The target is a DCN1-like protein: MEKLKALLPRLEQELKDTAKFKDFYQFTFTFAKNPGQKGLDLEMAVAYWKLVLSGRFKFLDLWNTFLLEHHKRSIPRDTWNLLLDFGNTIADDMSNYDEEGAWPVLIDDFVEYARPVVTGGKRRNF

The starting nanobody, numbered sequentially like the target, is: EVQLVESGGGVVQPGGSLRLSCAASGFTSGPRPMYWYRQAAGIERELIASILSFGLAVYVDSVKGRFTISRDNSENTMYLQMNSLRAEDTGLYYCAAVVSQESDDESDGYWGQGTLVTVSS

Here is the predicted structure of the unmutated complex.
């Protein structure tokens, strides 16, 4: 954790490049995970997300709250990787989320949890 | 077929140096993150050094300032220069690579066979 945190100020300019940031983000999972485990422990995943996604994912705090309250399992690599894509594409009210898409189930569950919160409970009556 | 082959291990006295090599073949696209792990007897493998596709190097505290990771993209080879070696550096050293975009595999990616480093007086 502290070693990666110390690098971020030095990398600020390079990480403005989207492809370099994606590479660094995916590396972070490998850096944080114990070899021989398939997933990243939840508490470690939350801590590393706070470190690397701060200011880059508008739902970061809500996502971490959801996981800590409703999910006690380790985080798979696919979920880690796809969270970045989710954050880069999702609208502020989540109206563009495709529930039939190829998203991990955990992200589907998050959207169901979060949509009332981000819309203030308002639904369109059609 | 992806293959990683480590070399350069051996027996060295404390304070000595070794240079490990990892020759990579069978990758179909440009530079990728690559890693050095080590495994002491009775202990799980530990990540000790990493090099990202754009050249960033990251080290754990136990090797910082003593080990240097580098890569020669023209030869598709990664290196670990190990200086000021200590008895606790003894173990099997593995290189590893992860396919970042299309890995649906539950494995940690591709691993070499390992090269043994023994630091003894």
């Amino acid at each position: 954790m502290e070693k990666l945190k110390a690098l971020l100020p030095r990398l600020e300019q390079e990480l403005k490049d989207t492809a370099k940031f994606k590479d660094f983000y995916q590396f972070t999972f490998t850096f944080a995970k114990n070899p021989g485990q398939k997933g990243l422990d939840l508490e470690m995943a939350v801590a590393y997300w706070k470190l690397v996604l701060s200011g880059r994912f508008k739902f970061l705090d809500l996502w971490n709250t959801f996981l800590l309250e409703h999910h006690k399992r380790s985080i798979p690599r696919d979920t880690w990787n796809l969270l970045l894509d989710f954050g880069n594409t999702i609208a502020d009210d989540m109206s563009n989320y495709d529930e039939e898409g190829a998203w991990p189930v955990l992200i589907d569950d998050f959207v169901e949890y979060a949509r009332p919160v981000v819309t203030g409970g308002k639904r369109r009556n059609f | 077929e992806v293959q990683l082959v480590e070399s350069g291990g051996g027996v060295v006295q404390p304070g000595g140096s070794l240079r490990l090599s990892c020759a990579a073949s069978g990758f179909t696209s440009g530079p990728r993150p690559m890693y050095w792990y080590r495994q002491a007897a009775g202990i799980e493998r530990e990540l000790i050094a990493s090099i990202l596709s754009f050249g960033l190097a990251v080290y754990v505290d136990s090797v910082k300032g003593r080990f240097t990771i580098s890569r020669d993209n023209s030869e598709n080879t990664m290196y670990l220069q190990m200086n000021s070696l200590r008895a606790e550096d003894t173990g099997l050293y593995y290189c590893a690579a992860v396919v970042s975009q299309e890995s649906d595999d539950e494995s940690d990616g591709y691993w070499g066979q390992g090269t043994l480093v023994t630091v003894s007086s």

All structures here are predicted, and every verdict on binding is computed from them rather than measured.

The first step pairs L52Y with F54N in the binder's CDR2, and the predicted outcome for target engagement is a loss. In the starting design, our reference until a variant beats it, Leu52 packs against target Phe24 and Phe27, and Phe54 against target Glu14 and Lys20. The variant cannot be placed reliably, so neither mutation can be blamed alone.

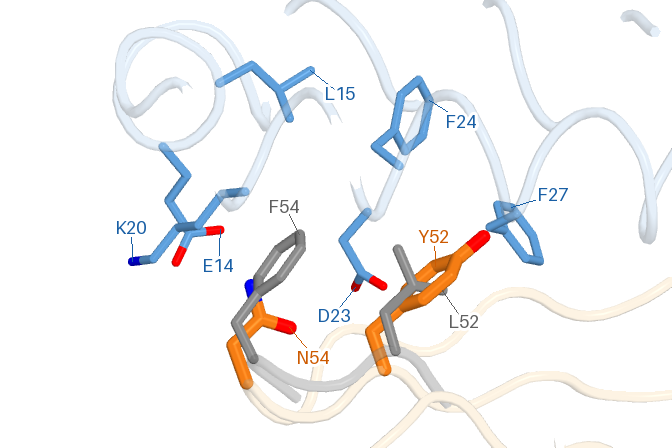
L52Y and F54N on the reference pose near target Glu14, Lys20, Phe24 and Phe27, with old side chains gray, new ones orange and target residues blue. Only one of the repeated predictions is pictured each time, with dashes for its possible hydrogen bonds; the text goes by what most predictions agree on, which may be fewer bonds.

When it comes to S50D with F54W, modelled binding gets worse, and no dependable pose emerges. The binder's small Ser50 lies against target Phe27, where a charged aspartate may be costly to bury, though this pair cannot separate that effect from the larger ring at 54.

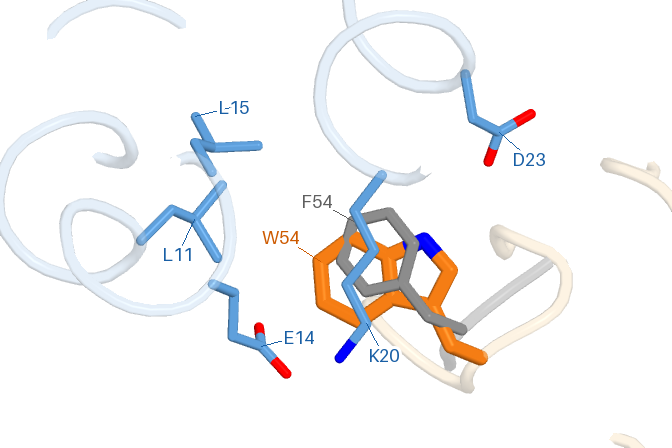
F54W on the reference pose, near target Glu14, Lys20 and Asp23.

For Y35M with V58G, the direction of predicted binding is downward. Binder Tyr35, in CDR1, covers target Phe27 and Thr30, while Val58, in CDR2, meets target Leu7, Phe27 and Phe31. The new pose is uncertain, but giving up a ring and a branched side chain plausibly thins this hydrophobic packing.

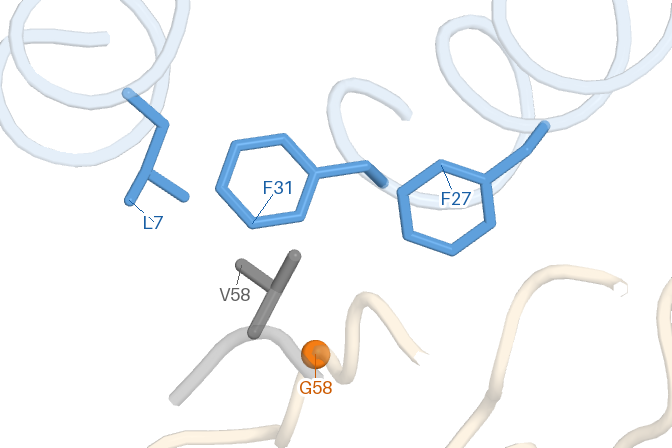
V58G beside target Leu7, Phe27 and Phe31.

With Y35Q and Y59K, the complex is expected to form less readily. Binder Tyr59 only grazes target Lys3, so losing the Tyr35 ring from target Phe27 and Thr30 seems the likelier cause, although there is no trustworthy pose to check.

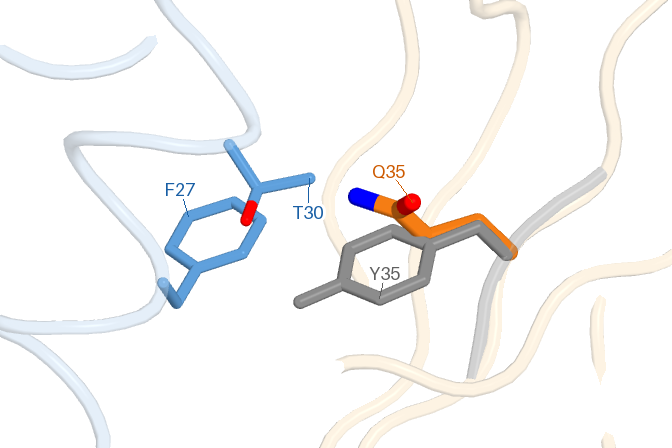
Y35Q on the reference pose, beside target Phe27 and Thr30.

Given L52E and E106A, the binder is predicted to hold the target less well. Its placement is unresolved, but the first mutation would bring a charge against target Phe24 and Phe27, and the second shortens a CDR3 side chain that rests on target Lys38.

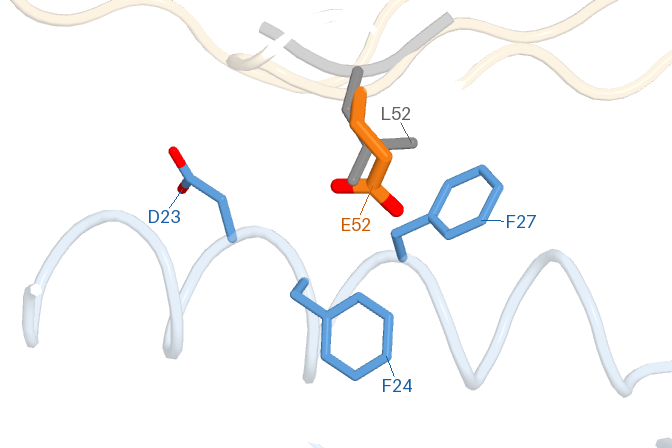
L52E near target Asp23, Phe24 and Phe27.

The S103Y variant is judged about equivalent to the reference in computed binding. In CDR3, Ser103 brushes target Asp78, whereas tyrosine reaches target Leu82. Binder Asp105 also comes against the like-charged target Asp78, perhaps cancelling the benefit. The starting design remains the reference.

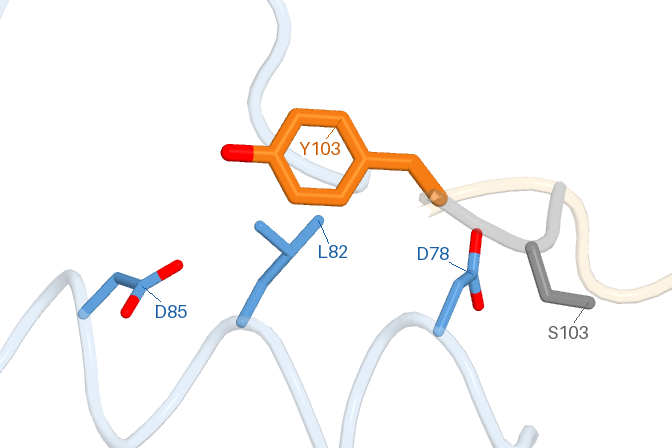
S103Y in the new pose, near target Asp78, Leu82 and Asp85.

The predicted outcome of F54S with V58F is a loss of binding. Serine removes the ring lying on target Glu14 and Lys20, while phenylalanine may crowd the valine's place among target Leu7, Phe27 and Phe31. Without a reliable pose, both explanations are tentative.

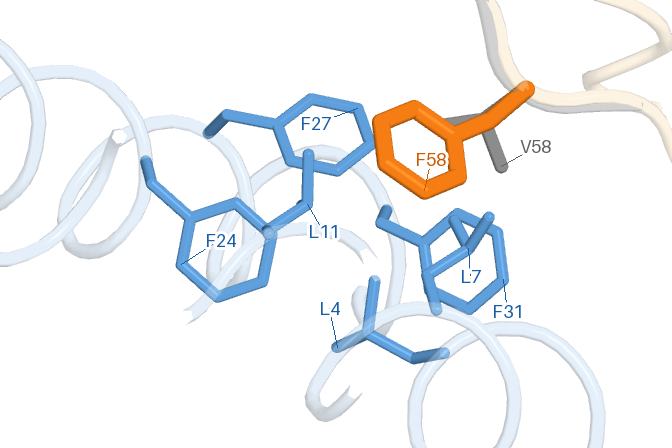
V58F on the reference pose, among target Leu7, Phe27 and Phe31.

As for D108Q alone, modelled binding gets worse. Asp108 in CDR3 forms a salt bridge with target Lys33, which neutral glutamine cannot reproduce. That suggests the charge matters, although the variant's own contacts are undetermined.

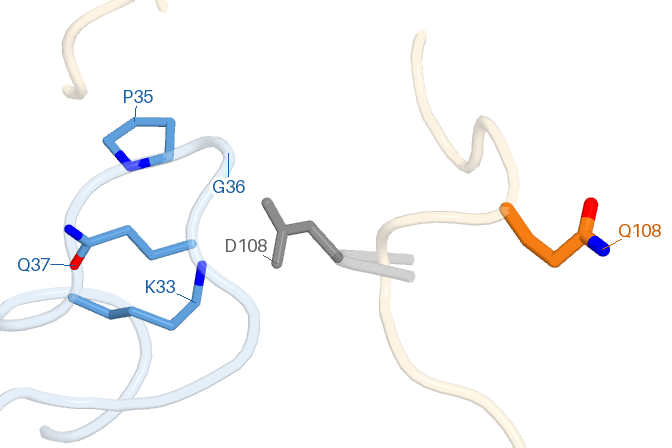
D108Q on the reference pose, near target Lys33 and Gly36.

For F54W alone, predicted binding moves sharply upward. Tryptophan keeps the packing on target Glu14 and Lys20, adds Asp23, and hydrogen bonds to the Lys20 backbone. Its broader ring and NH donor probably explain the gain, and they leave S50D as the likely culprit in the earlier pair. This variant becomes the reference.

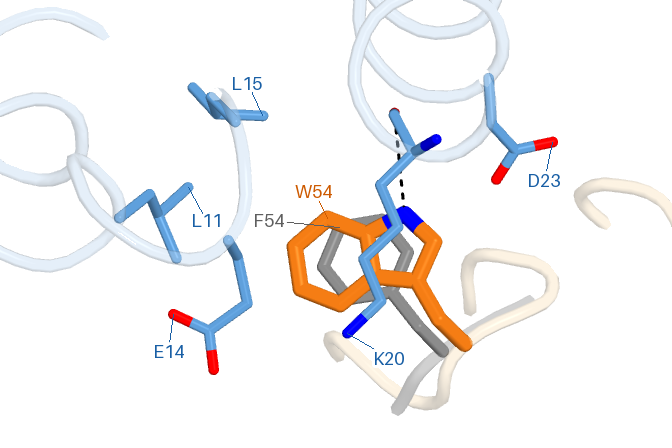
F54W among target Leu11, Glu14, Leu15, Lys20 and Asp23.

Upon P31D and V98Q, the complex is expected to form more readily. Binder Pro31 has no lasting contact and Asp31 only skims target Asp23, while Gln98 leans on target Arg77 as valine does. Elsewhere, binder Tyr59 gains a backbone hydrogen bond to target Lys3. The contacts do not clearly explain the gain, and both mutations are carried forward.

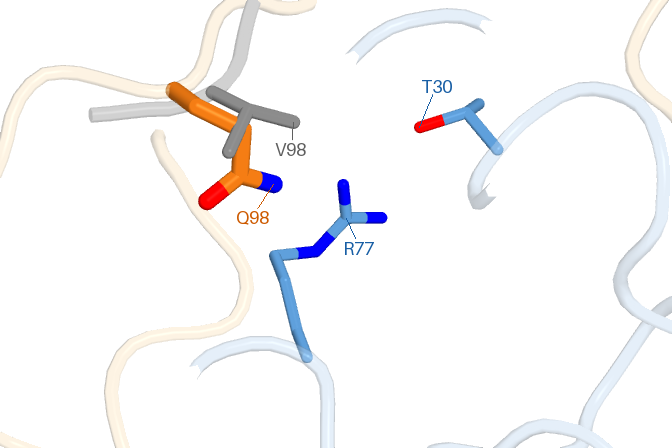
V98Q near target Thr30 and Arg77.

If the binder is given R32K and Q98R, it is predicted to bind far worse. Arg98 still packs against target Arg77, but now sets positive charge beside positive charge, a plausible penalty. Binder position 32 also loses its faint touch on target Asp23, and neighbouring Pro33 no longer packs there, so the blame may be shared.

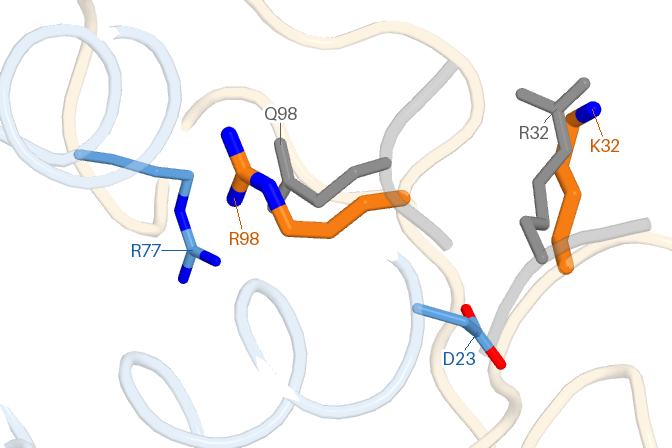
Q98R and R32K with target Arg77 and Asp23.

The variant with S50R and D108A is judged far worse than the reference in computed binding, and has no credible pose. Binder Asp108 lacks a steady contact in this reference, so suspicion falls on forcing a long, charged arginine into serine's place against target Phe27.

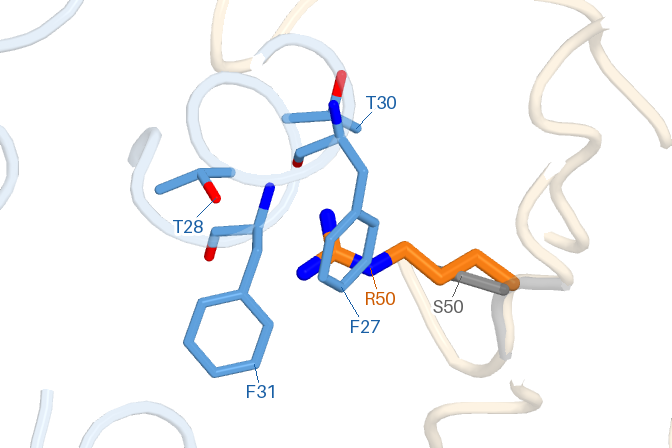
S50R on the reference pose, near target Phe27, Thr30 and Phe31.

The outcome of W54H with E106D is a large predicted loss. Binder Trp54 packs on target Leu11, Glu14 and Lys20 and bonds to the Lys20 backbone. Histidine instead meets target Ala19 and hydrogen bonds to Asp23, in a shifted pose where binder Leu52 leaves target Phe24. Asp106 gains salt bridges to target Lys33 and Arg77, where Glu106 merely grazes Lys38, but these apparently cannot make up for the disrupted packing.

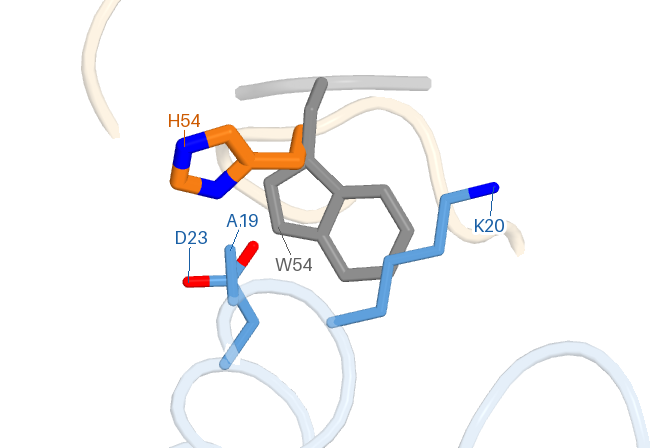
W54H in the new pose, near target Ala19, Lys20 and Asp23.

When it comes to Q98I with E102Y, modelled binding gets better. Ile98 keeps the packing against target Arg77. Glu102 has no stable partner, whereas Tyr102 hydrogen bonds to target Lys22 and Gln26 and lies against Asn81 and Leu82. Framework Tyr37 and Leu47 also pick up target Pro35 and Phe31, respectively. The tyrosine's ring and hydroxyl seem suited to this mixed surface, but neither mutation is tested alone. Both join the reference.

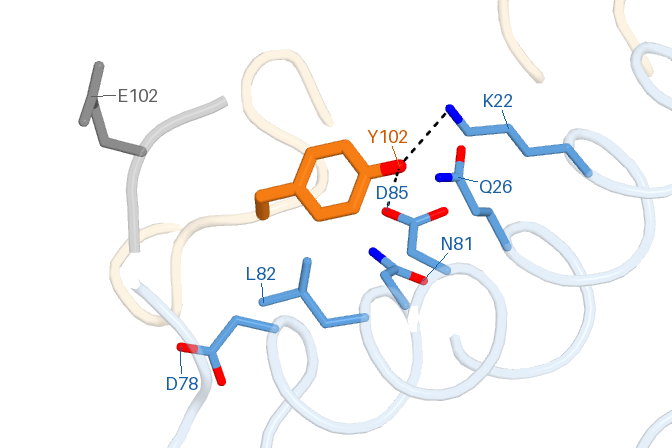
E102Y in the new pose, among target Lys22, Gln26, Asn81 and Leu82.

For Y59F, predicted binding shows no real movement. Binder residue 59 keeps its backbone hydrogen bond to target Lys3, suggesting that the hydroxyl is dispensable. The reference retains tyrosine.

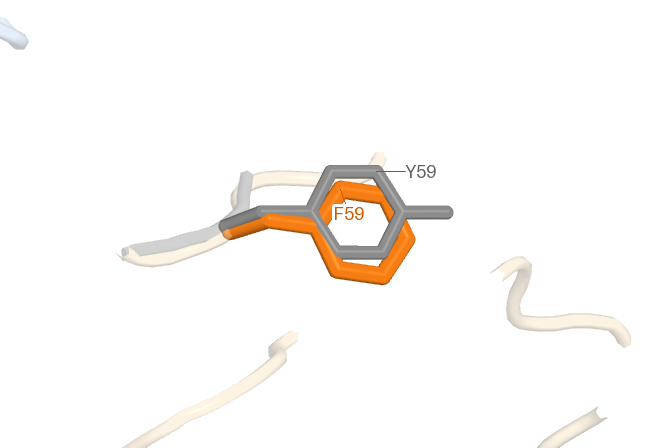
Y59F, with no target residue near enough to draw.

With P33N, the complex is expected to form less readily. Pro33 in CDR1 packs against target Asp23 and Phe27, and asparagine trades this for a hydrogen bond to the Asp23 backbone. Binder Ser53 loses its backbone bond to that aspartate, and Trp54 its packing there, so the new bond seems to cost more than it returns.

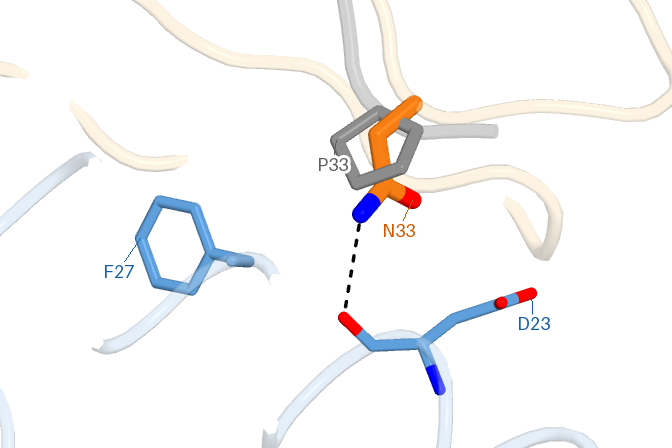
P33N beside target Asp23 and Phe27.

Given D31T and Y59D, the binder is predicted to bind worse. Thr31 gives up a slight touch on target Asp23. Asp59 keeps the backbone bond to target Lys3 and adds a salt bridge, but binder Asp61 loses its own bridge to that lysine, suggesting a mere exchange. Binder Pro33 also leaves target Phe27, and Glu106 loses a backbone bond to target Arg77.

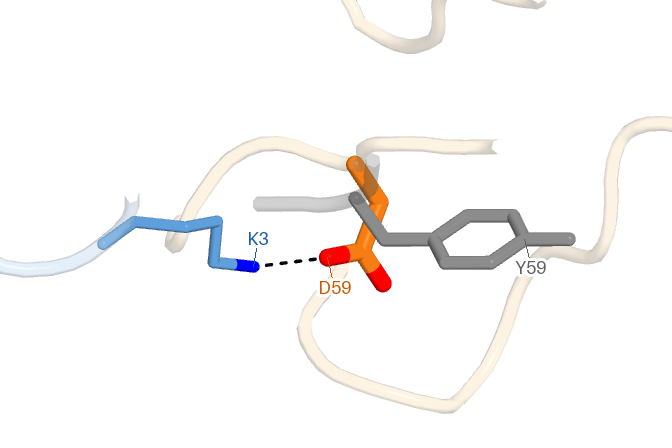
Y59D beside target Lys3.

The best design overall carries P31D, F54W, V98I and E102Y, and is predicted to bind far better than the start: EVQLVESGGGVVQPGGSLRLSCAASGFTSGDRPMYWYRQAAGIERELIASILSWGLAVYVDSVKGRFTISRDNSENTMYLQMNSLRAEDTGLYYCAAIVSQYSDDESDGYWGQGTLVTVSS

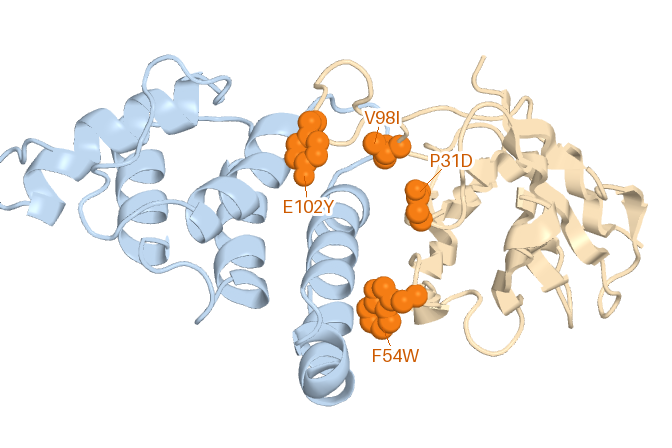
The final complex, with the target pale blue, the binder pale orange and side chains that differ from the start as orange spheres.

The predictions favor a binder that covers target Phe24, Phe27 and Phe31 with uncharged, closely fitting side chains: Pro33, Tyr35, Leu47, Ser50, Leu52, Leu56 and Val58. The clearest single preference is tryptophan at binder position 54, combining broad packing with a hydrogen bond, while neighbouring Ser53 holds target Asp23. In CDR3, they favor a neutral residue at 98 against target Arg77, tyrosine at 102 (tested only together with Ile98), and aspartate at 108 facing target Lys33.

They argue against replacing binder Pro33 with asparagine and, on the weaker evidence of paired mutations, against charge at 50 or 52, a smaller polar residue at 54, loss of the ring at 35, large size changes at 58, and arginine at 98. An added hydrogen bond or salt bridge is not favored when existing packing is lost along with it.